# Fitting a helical minibinder to UPF0235 protein GXY02_03690

A glutamate flanked by leucines stands out on the surface of our target, UPF0235 protein GXY02_03690 from an Actinomycetota bacterium. The binder is a helical miniprotein of 68 residues. All structures and effects described here are computational predictions, judged at the binding interface rather than measured.

Target sequence: MTQTRDGGLSLAVWVTPGAQRSALAGVVDGRLRVRLAAPPVEGRANAELVRFVAQELRVTPRAVSLSAGGRSRRKLLHVAGVTLDDARRRLGL

Starting binder: SDEELEALIRLAKQAYNRAENRVRRRGGGSRRERRLLTRAALLYAILTAEAEERRRERAKKKKKKKQQ

Predicted structure:
Amino acid sequence: MTQTRDGGLSLAVWVTPGAQRSALAGVVDGRLRVRLAAPPVEGRANAELVRFVAQELRVTPRAVSLSAGGRSRRKLLHVAGVTLDDARRRLGL
Amino acid sequence: SDEELEALIRLAKQAYNRAENRVRRRGGGSRRERRLLTRAALLYAILTAEAEERRRERAKKKKKKKQQ
């Protein structure tokens, strides 16, 4: 049975906490690198990553969750309720 | 289709590279230029993750079929 949030997106991110401002740091092999304005504490960095991604995709923070890598700098995010076509439209490219 | 996804990845990578070069050459670029760079990076990463997800799903089906 299909879940109500099927068709969501995944996003692989490498994070560097402890920055003054959250910002893109680059893309390497198709993986997003982000500096986070949060201390290197698991819950704090994860929360700031969720906030940053939600802001850039213009979705509610509730739509963004961490699906893997809670204690790792290599994180996988899930964005609920957004199809690939929606993401293309929202990002304007 | 997988072919369409790969084409989109190539286009997104090109858009990201152009935006990154523009921002780098301008000492960090304007706020608008940085936002466009971030958006291009996100799209590139999202498309790549989709391709990886499709590969993982295919591998999972192959493993399940082997165990049967």
């Amino acid at each position: 049975m299909t879940q109500t949030r099927d068709g969501g997106l995944s996003l692989a991110v490498w994070v560097t906490p402890g920055a003054q401002r959250s910002a893109l740091a680059g893309v390497v092999d198709g993986r997003l690198r982000v500096r986070l304005a949060a201390p290197p504490v698991e819950g704090r960095a994860n929360a700031e990553l969720v906030r940053f991604v939600a802001q850039e995709l213009r979705v509610t923070p509730r739509a963004v969750s961490l699906s893997a890598g809670g204690r790792s700098r290599r994180k996988l995010l899930h964005v609920a309720g957004v199809t690939l076509d929606d993401a293309r439209r929202r990002l304007g490219l | 289709s997988d072919e369409e996804l790969e084409a989109l990845i190539r286009l997104a990578k090109q858009a990201y590279n152009r935006a990154e070069n523009r921002v780098r050459r301008r000492g960090g670029g304007s706020r608008r230029e940085r936002r466009l760079l971030t958006r291009a990076a996100l799209l590139y990463a999202i498309l790549t993750a989709e391709a990886e997800e499709r590969r993982r799903e295919r591998a999972k089906k192959k493993k399940k079929k082997k165990q049967q």

That glutamate is target E56. The binder's second helix lies across it and the neighbouring strands, supplying most of the contacts. Each candidate changes the binder and is compared with the parent sequence, the best design so far.

## L42R

Can arginine replace a second-helix leucine?

Result: The predicted effect is strongly negative. Binder L42 packs against target E56 and L91, whereas the candidate has no reliable placement. Although arginine could pair with glutamate, its charge probably suits this largely oily spot poorly.

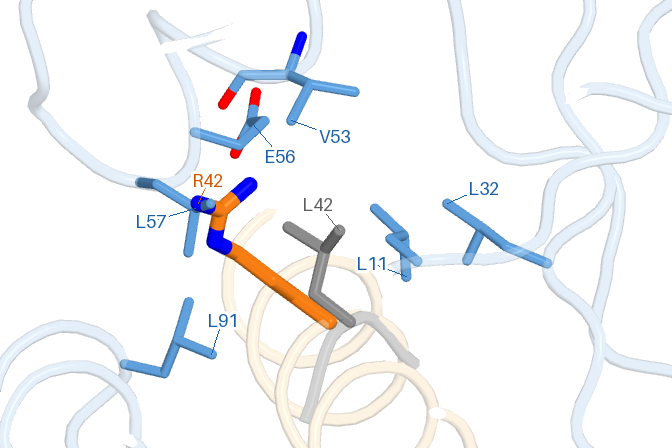
L42R overlaid on the parent pose near target E56 and L91, with the old side chain gray, the new orange and target residues blue. These views use one predicted model apiece and draw its polar contacts as dashes; the text follows the consensus of the predictions, so the two can differ.

## R39W/L42M

What about tryptophan at 39 with methionine at 42?

Result: This candidate ranks far worse. Binder R39 touches target L91 and sits near the like-charged R58. Tryptophan removes that charge, yet no dependable complex emerges. Its bulk or the more flexible methionine could be responsible.

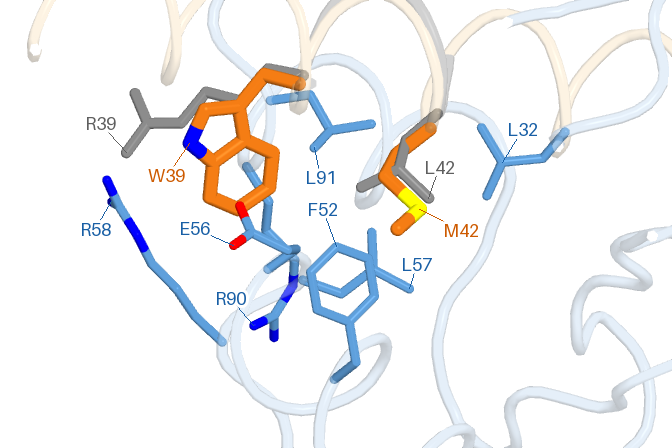
R39W/L42M overlaid on the parent pose near target E56, R58 and L91.

## L43V/T48S

What happens when two side chains shrink?

Result: The ranking is essentially unchanged. Binder L43 touches target R88, L91 and L93; valine keeps L91 and meets A87 instead. Serine, like threonine, rests on target G30. Nearby gains and losses in packing may balance out.

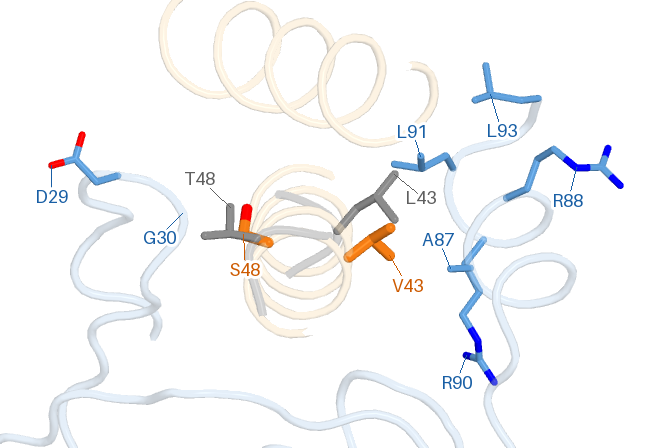
L43V/T48S with target G30, A87, R88 and L91.

## L8Q/R39W/A41D

How does a combination spanning both helices fare?

Result: It is predicted to diminish binding sharply, leaving no convincing pose. In the parent, binder L8 packs on target R88, R39 on L91 and A41 on L24. Aspartate against leucine is a plausible penalty, but the other changes are suspects too.

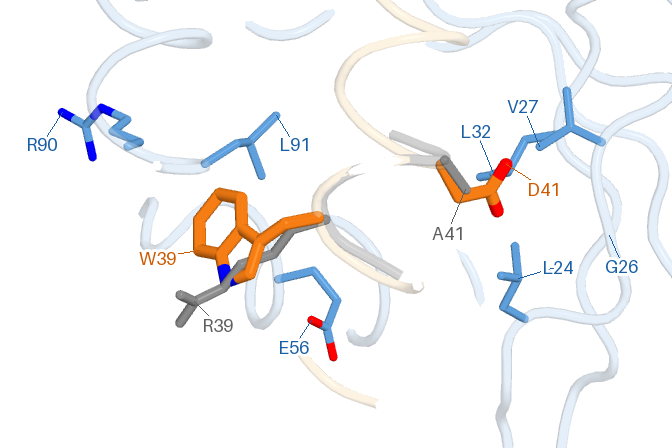
A41D and R39W overlaid on the parent pose near target L24 and L91.

## T38L/A45Y

Is there room for two larger side chains?

Result: The candidate ranks much worse and cannot be placed with confidence. Binder T38 lies against target E56, while A45 only grazes target L11, G30 and L32. Tyrosine may overfill that gap, though leucine's part is unresolved.

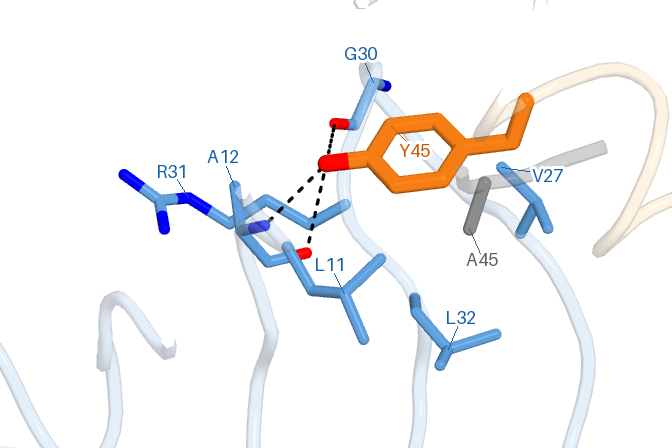
A45Y beside target L11, G30 and L32.

## E52D

Does the length of this acidic side chain matter?

Result: The predicted effect is neutral. Aspartate is one carbon shorter than binder E52 but keeps its salt bridge to target R31.

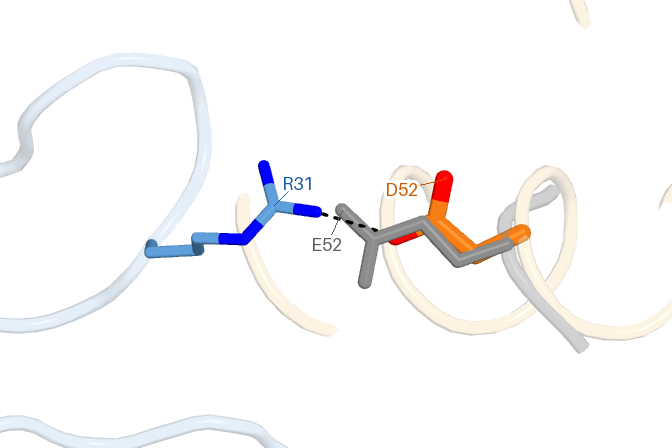
E52D with target R31.

## I46L

What does moving a side-chain branch do?

Result: It is predicted to boost binding. Binder I46 packs on target L9, and leucine reaches L11 as well. Binder T38 also gains target L24, and L42 gains L32. Branching farther from the backbone seems to fit this hydrophobic strand better. I46L enters the parent sequence.

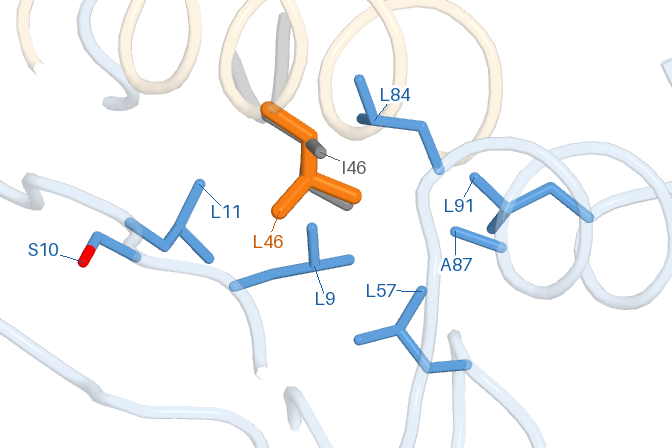
I46L beside target L9 and L11.

## R39Q/A45D

How do a neutral amide and a new acid fare together?

Result: The candidate ranks worse, in a different pose. Binder R39, which in this parent forms a salt bridge with target E56, gives way to a glutamine without a steady partner. Position 45 leaves target L32, and its aspartate touches target G43 and hydrogen-bonds to N46. The charge may be escaping an oily patch.

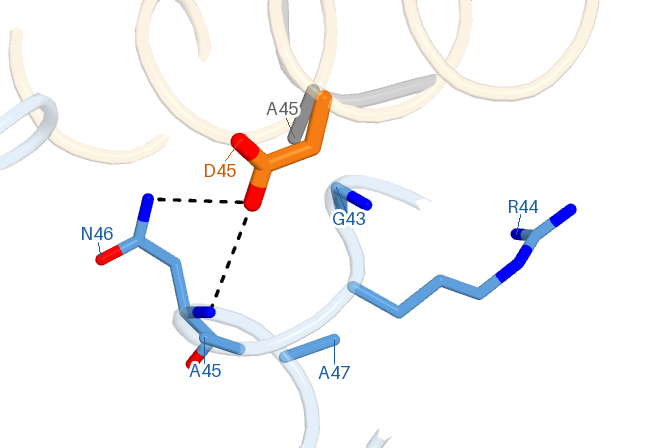
A45D near target G43 and N46, with the old binder overlaid on the new pose.

## L37Q/L47F

Can these leucines become an amide and an aromatic ring?

Result: The predicted effect is negative. Binder position 37 still meets target L24, and 47 still meets L84, while L42 trades target L91 for L57. Glutamine may be a poorer partner for leucine, but the contacts give no clear cause.

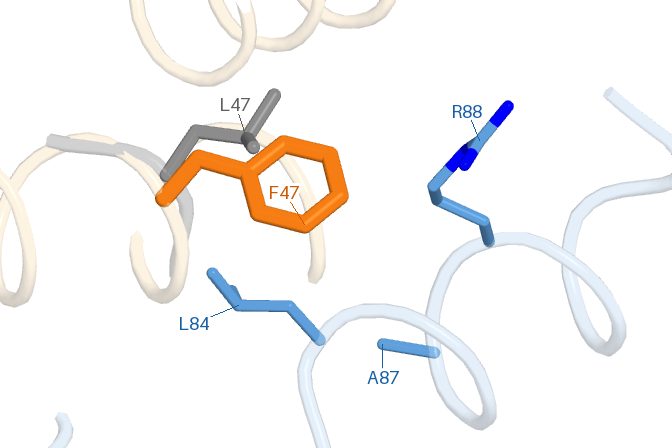
L47F beside target L84, A87 and R88.

## T38S/R39K/L43R

What follows from serine, lysine and arginine at these second-helix positions?

Result: Predicted binding falls steeply, with no trustworthy pose. In the parent, binder T38 touches target L24 and E56, R39 pairs with E56, and L43 packs on R88 and L93. Arginine at 43 could repel target R88, although no change is isolated.

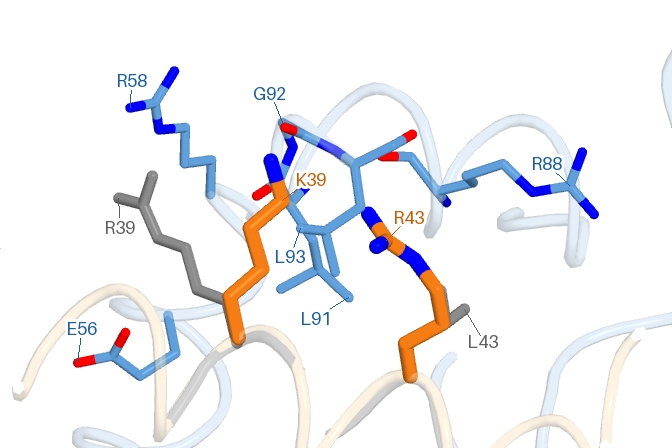
R39K and L43R overlaid on the parent pose near target E56, R88 and L93.

## L37W/A40T

Does added bulk suit positions 37 and 40?

Result: The pair ranks better. Tryptophan keeps leucine's contact with target L24 and extends to A25. Threonine packs on target L93, which alanine only brushed. The broader coverage apparently outweighs losing binder E52's salt bridge to target R31 and Y44's contact with G30. Both changes are carried forward.

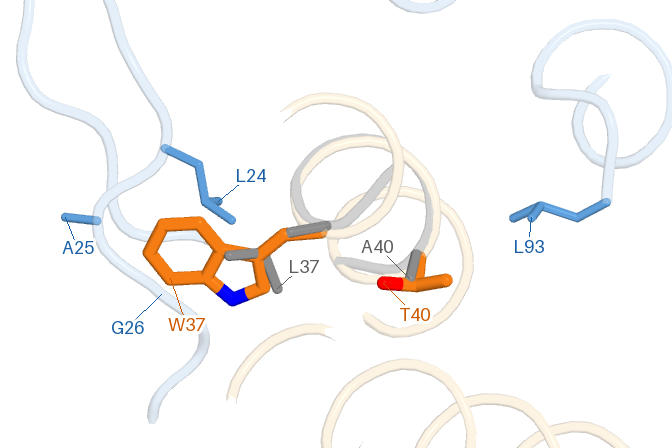
L37W/A40T with target L24, A25 and L93.

## L46K

Can lysine stand in for leucine here?

Result: The predicted effect is heavily negative. Binder L46 packs on target L9 and L11; lysine finds no stable contact, and the binder adopts another pose. Burying a charge among leucines is the likely cost.

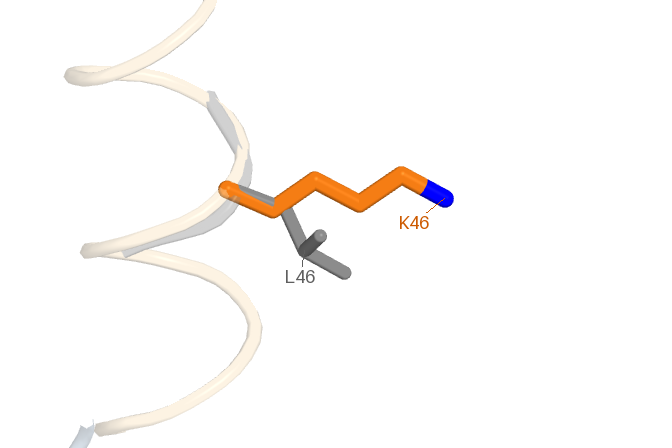
L46K, with the old binder overlaid on the new pose and no target residue near enough to draw.

## R39K/A45V/A49S

What do lysine, valine and serine bring along the second helix?

Result: Together they are predicted to boost binding. Binder V45 touches target L11, V27, R31 and L32, where alanine packed only on L32. S49 keeps target S10 and adds a hydrogen bond to the A12 backbone. K39 adds target L93 to L91 and sheds arginine's close approach to R58. Credit cannot be divided, and all three join the parent sequence.

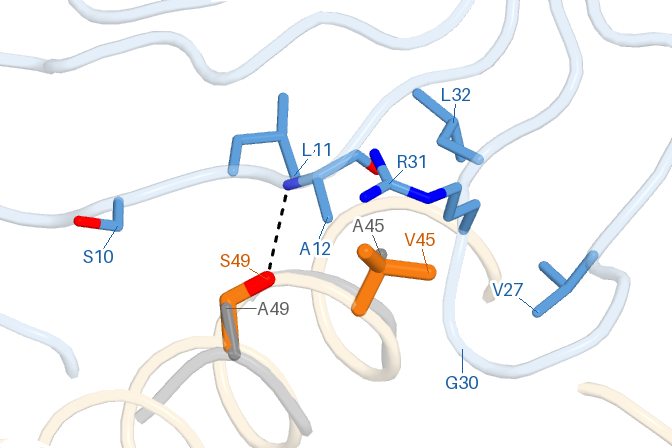
A45V and A49S against target S10, L11, A12, V27 and L32.

## K39R/L43P

How does restoring arginine work alongside a proline?

Result: This candidate ranks far worse, and the pose shifts. Binder position 39 loses target L91 and L93, 43 loses R88 and L93, and W37 leaves L24 and A25. Earlier parents tolerated arginine, so helix-disrupting proline is the likelier cause.

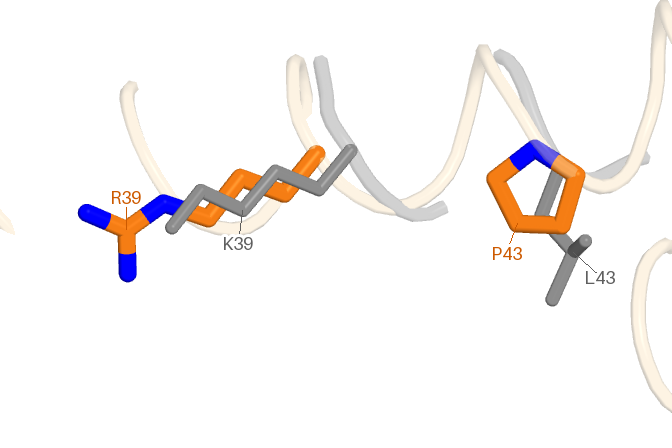
K39R/L43P, with the old binder overlaid on the new pose and no target residue within drawing range.

## T38G/L46E

What if glycine takes position 38 and glutamate 46?

Result: The predicted effect is severely negative, and no reliable pose remains. Glycine removes the side chain that touches target L24 and E56 and may loosen the helix. Glutamate would bring a charge against target L9 and L11, echoing L46K.

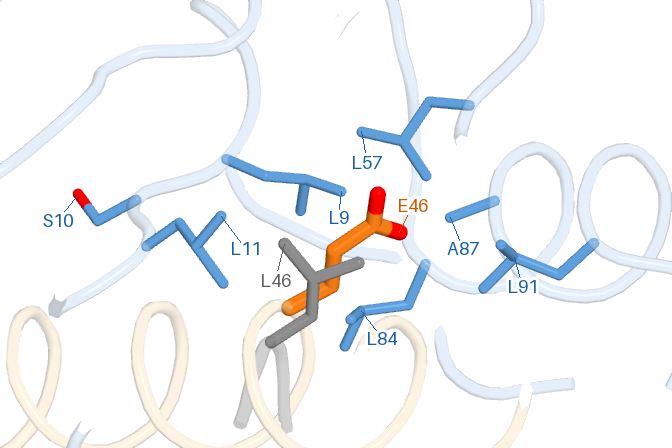
L46E overlaid on the parent pose beside target L9 and L11.

## E6Q/L42I/E53R

What comes of replacing two acids and reshaping a leucine?

Result: Predicted binding stays about level. Binder position 6 has no steady target contact either way. Isoleucine at 42 loses target L11 but holds L32, E56 and L91. Arginine at 53 turns a salt bridge with target R5 into a like-charge contact, suggesting that this bridge is dispensable.

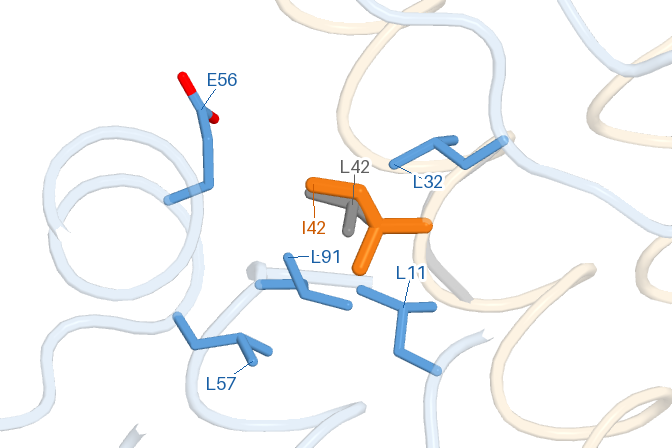
L42I among target L11, L32, E56 and L91.

## W37L/V45A/L46I

What happens when three positions return to their starting residues?

Result: The candidate ranks worse. Binder L37 scarcely reaches target L24, A45 retains only L32, and I46 exchanges L11 for L57. New contacts with target G30 evidently do not offset the thinner packing.

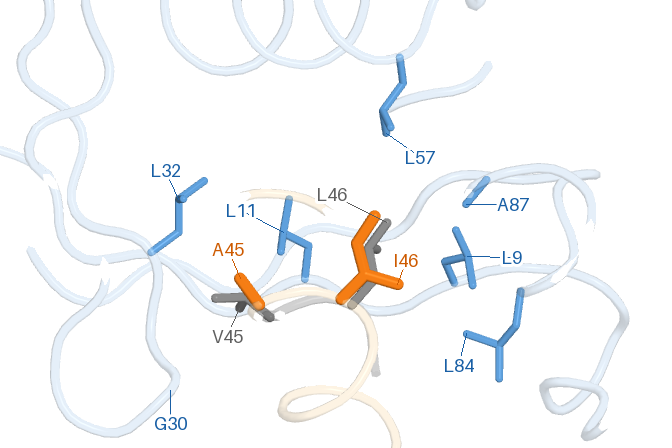
V45A and L46I near target L9, L11, L32 and L57.

## S1T/K39P

How do threonine at the N-terminus and proline at 39 fare?

Result: They are predicted to diminish binding greatly. Binder S1 only skims target T2, and threonine has no steady contact. P39 gives up target L91 and L93 and merely grazes E56 as the pose shifts. Proline probably distorts the binding helix.

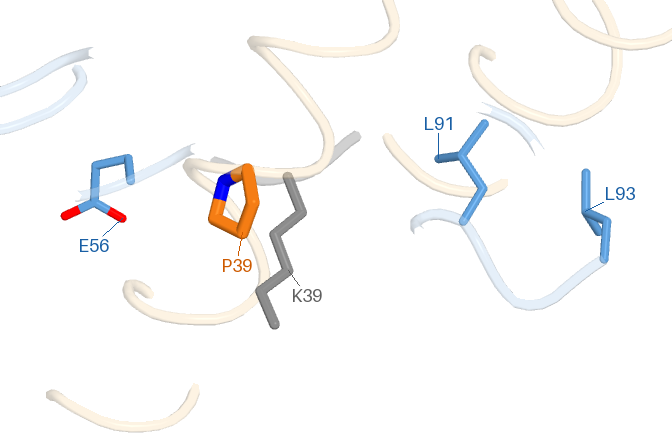
K39P near target E56, L91 and L93.

## What this target wants

The best design carries L37W/R39K/A40T/A45V/I46L/A49S. It ranks far better than the start, with a confidently predicted interface.

Final binder: SDEELEALIRLAKQAYNRAENRVRRRGGGSRRERRLWTKTALLYVLLTSEAEERRRERAKKKKKKKQQ

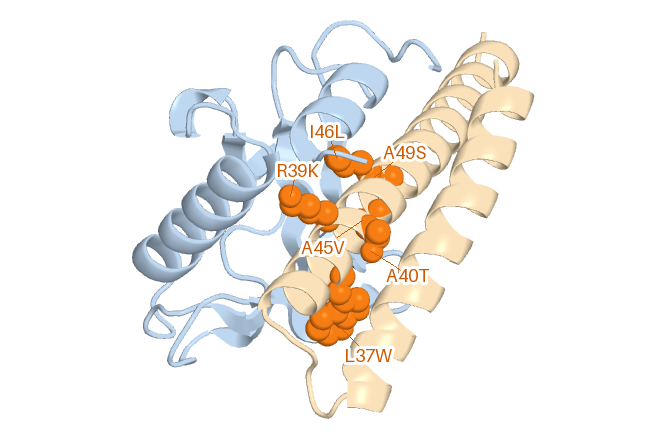
The final complex, with the target pale blue, the binder pale orange and changed side chains as orange spheres.

The predictions favor an unbroken second helix with a hydrophobic centre. Binder position 42 suits leucine, or apparently isoleucine, against target L32, E56 and L91. Position 46 prefers leucine against target L9 and L11, while 45 suits a compact valine between L11, V27 and L32.

Around this centre, the favored combinations put tryptophan at binder 37 over target L24 and A25, threonines at 38 and 40, lysine at 39 along L91 and L93, an aliphatic residue at 43, and serine at 49 to hydrogen-bond with the target backbone. Binder Y16 retains its hydrogen bond to the target V27 backbone, though it is never varied. The salt bridges from binder 52 and 53 seem less important.

The clearest things to avoid are positive charges at binder 42 and 46. Combined changes also warn against acids at 41, 45 and 46, arginine at 43, large rings at 39 and 45, and proline or glycine within the binding helix.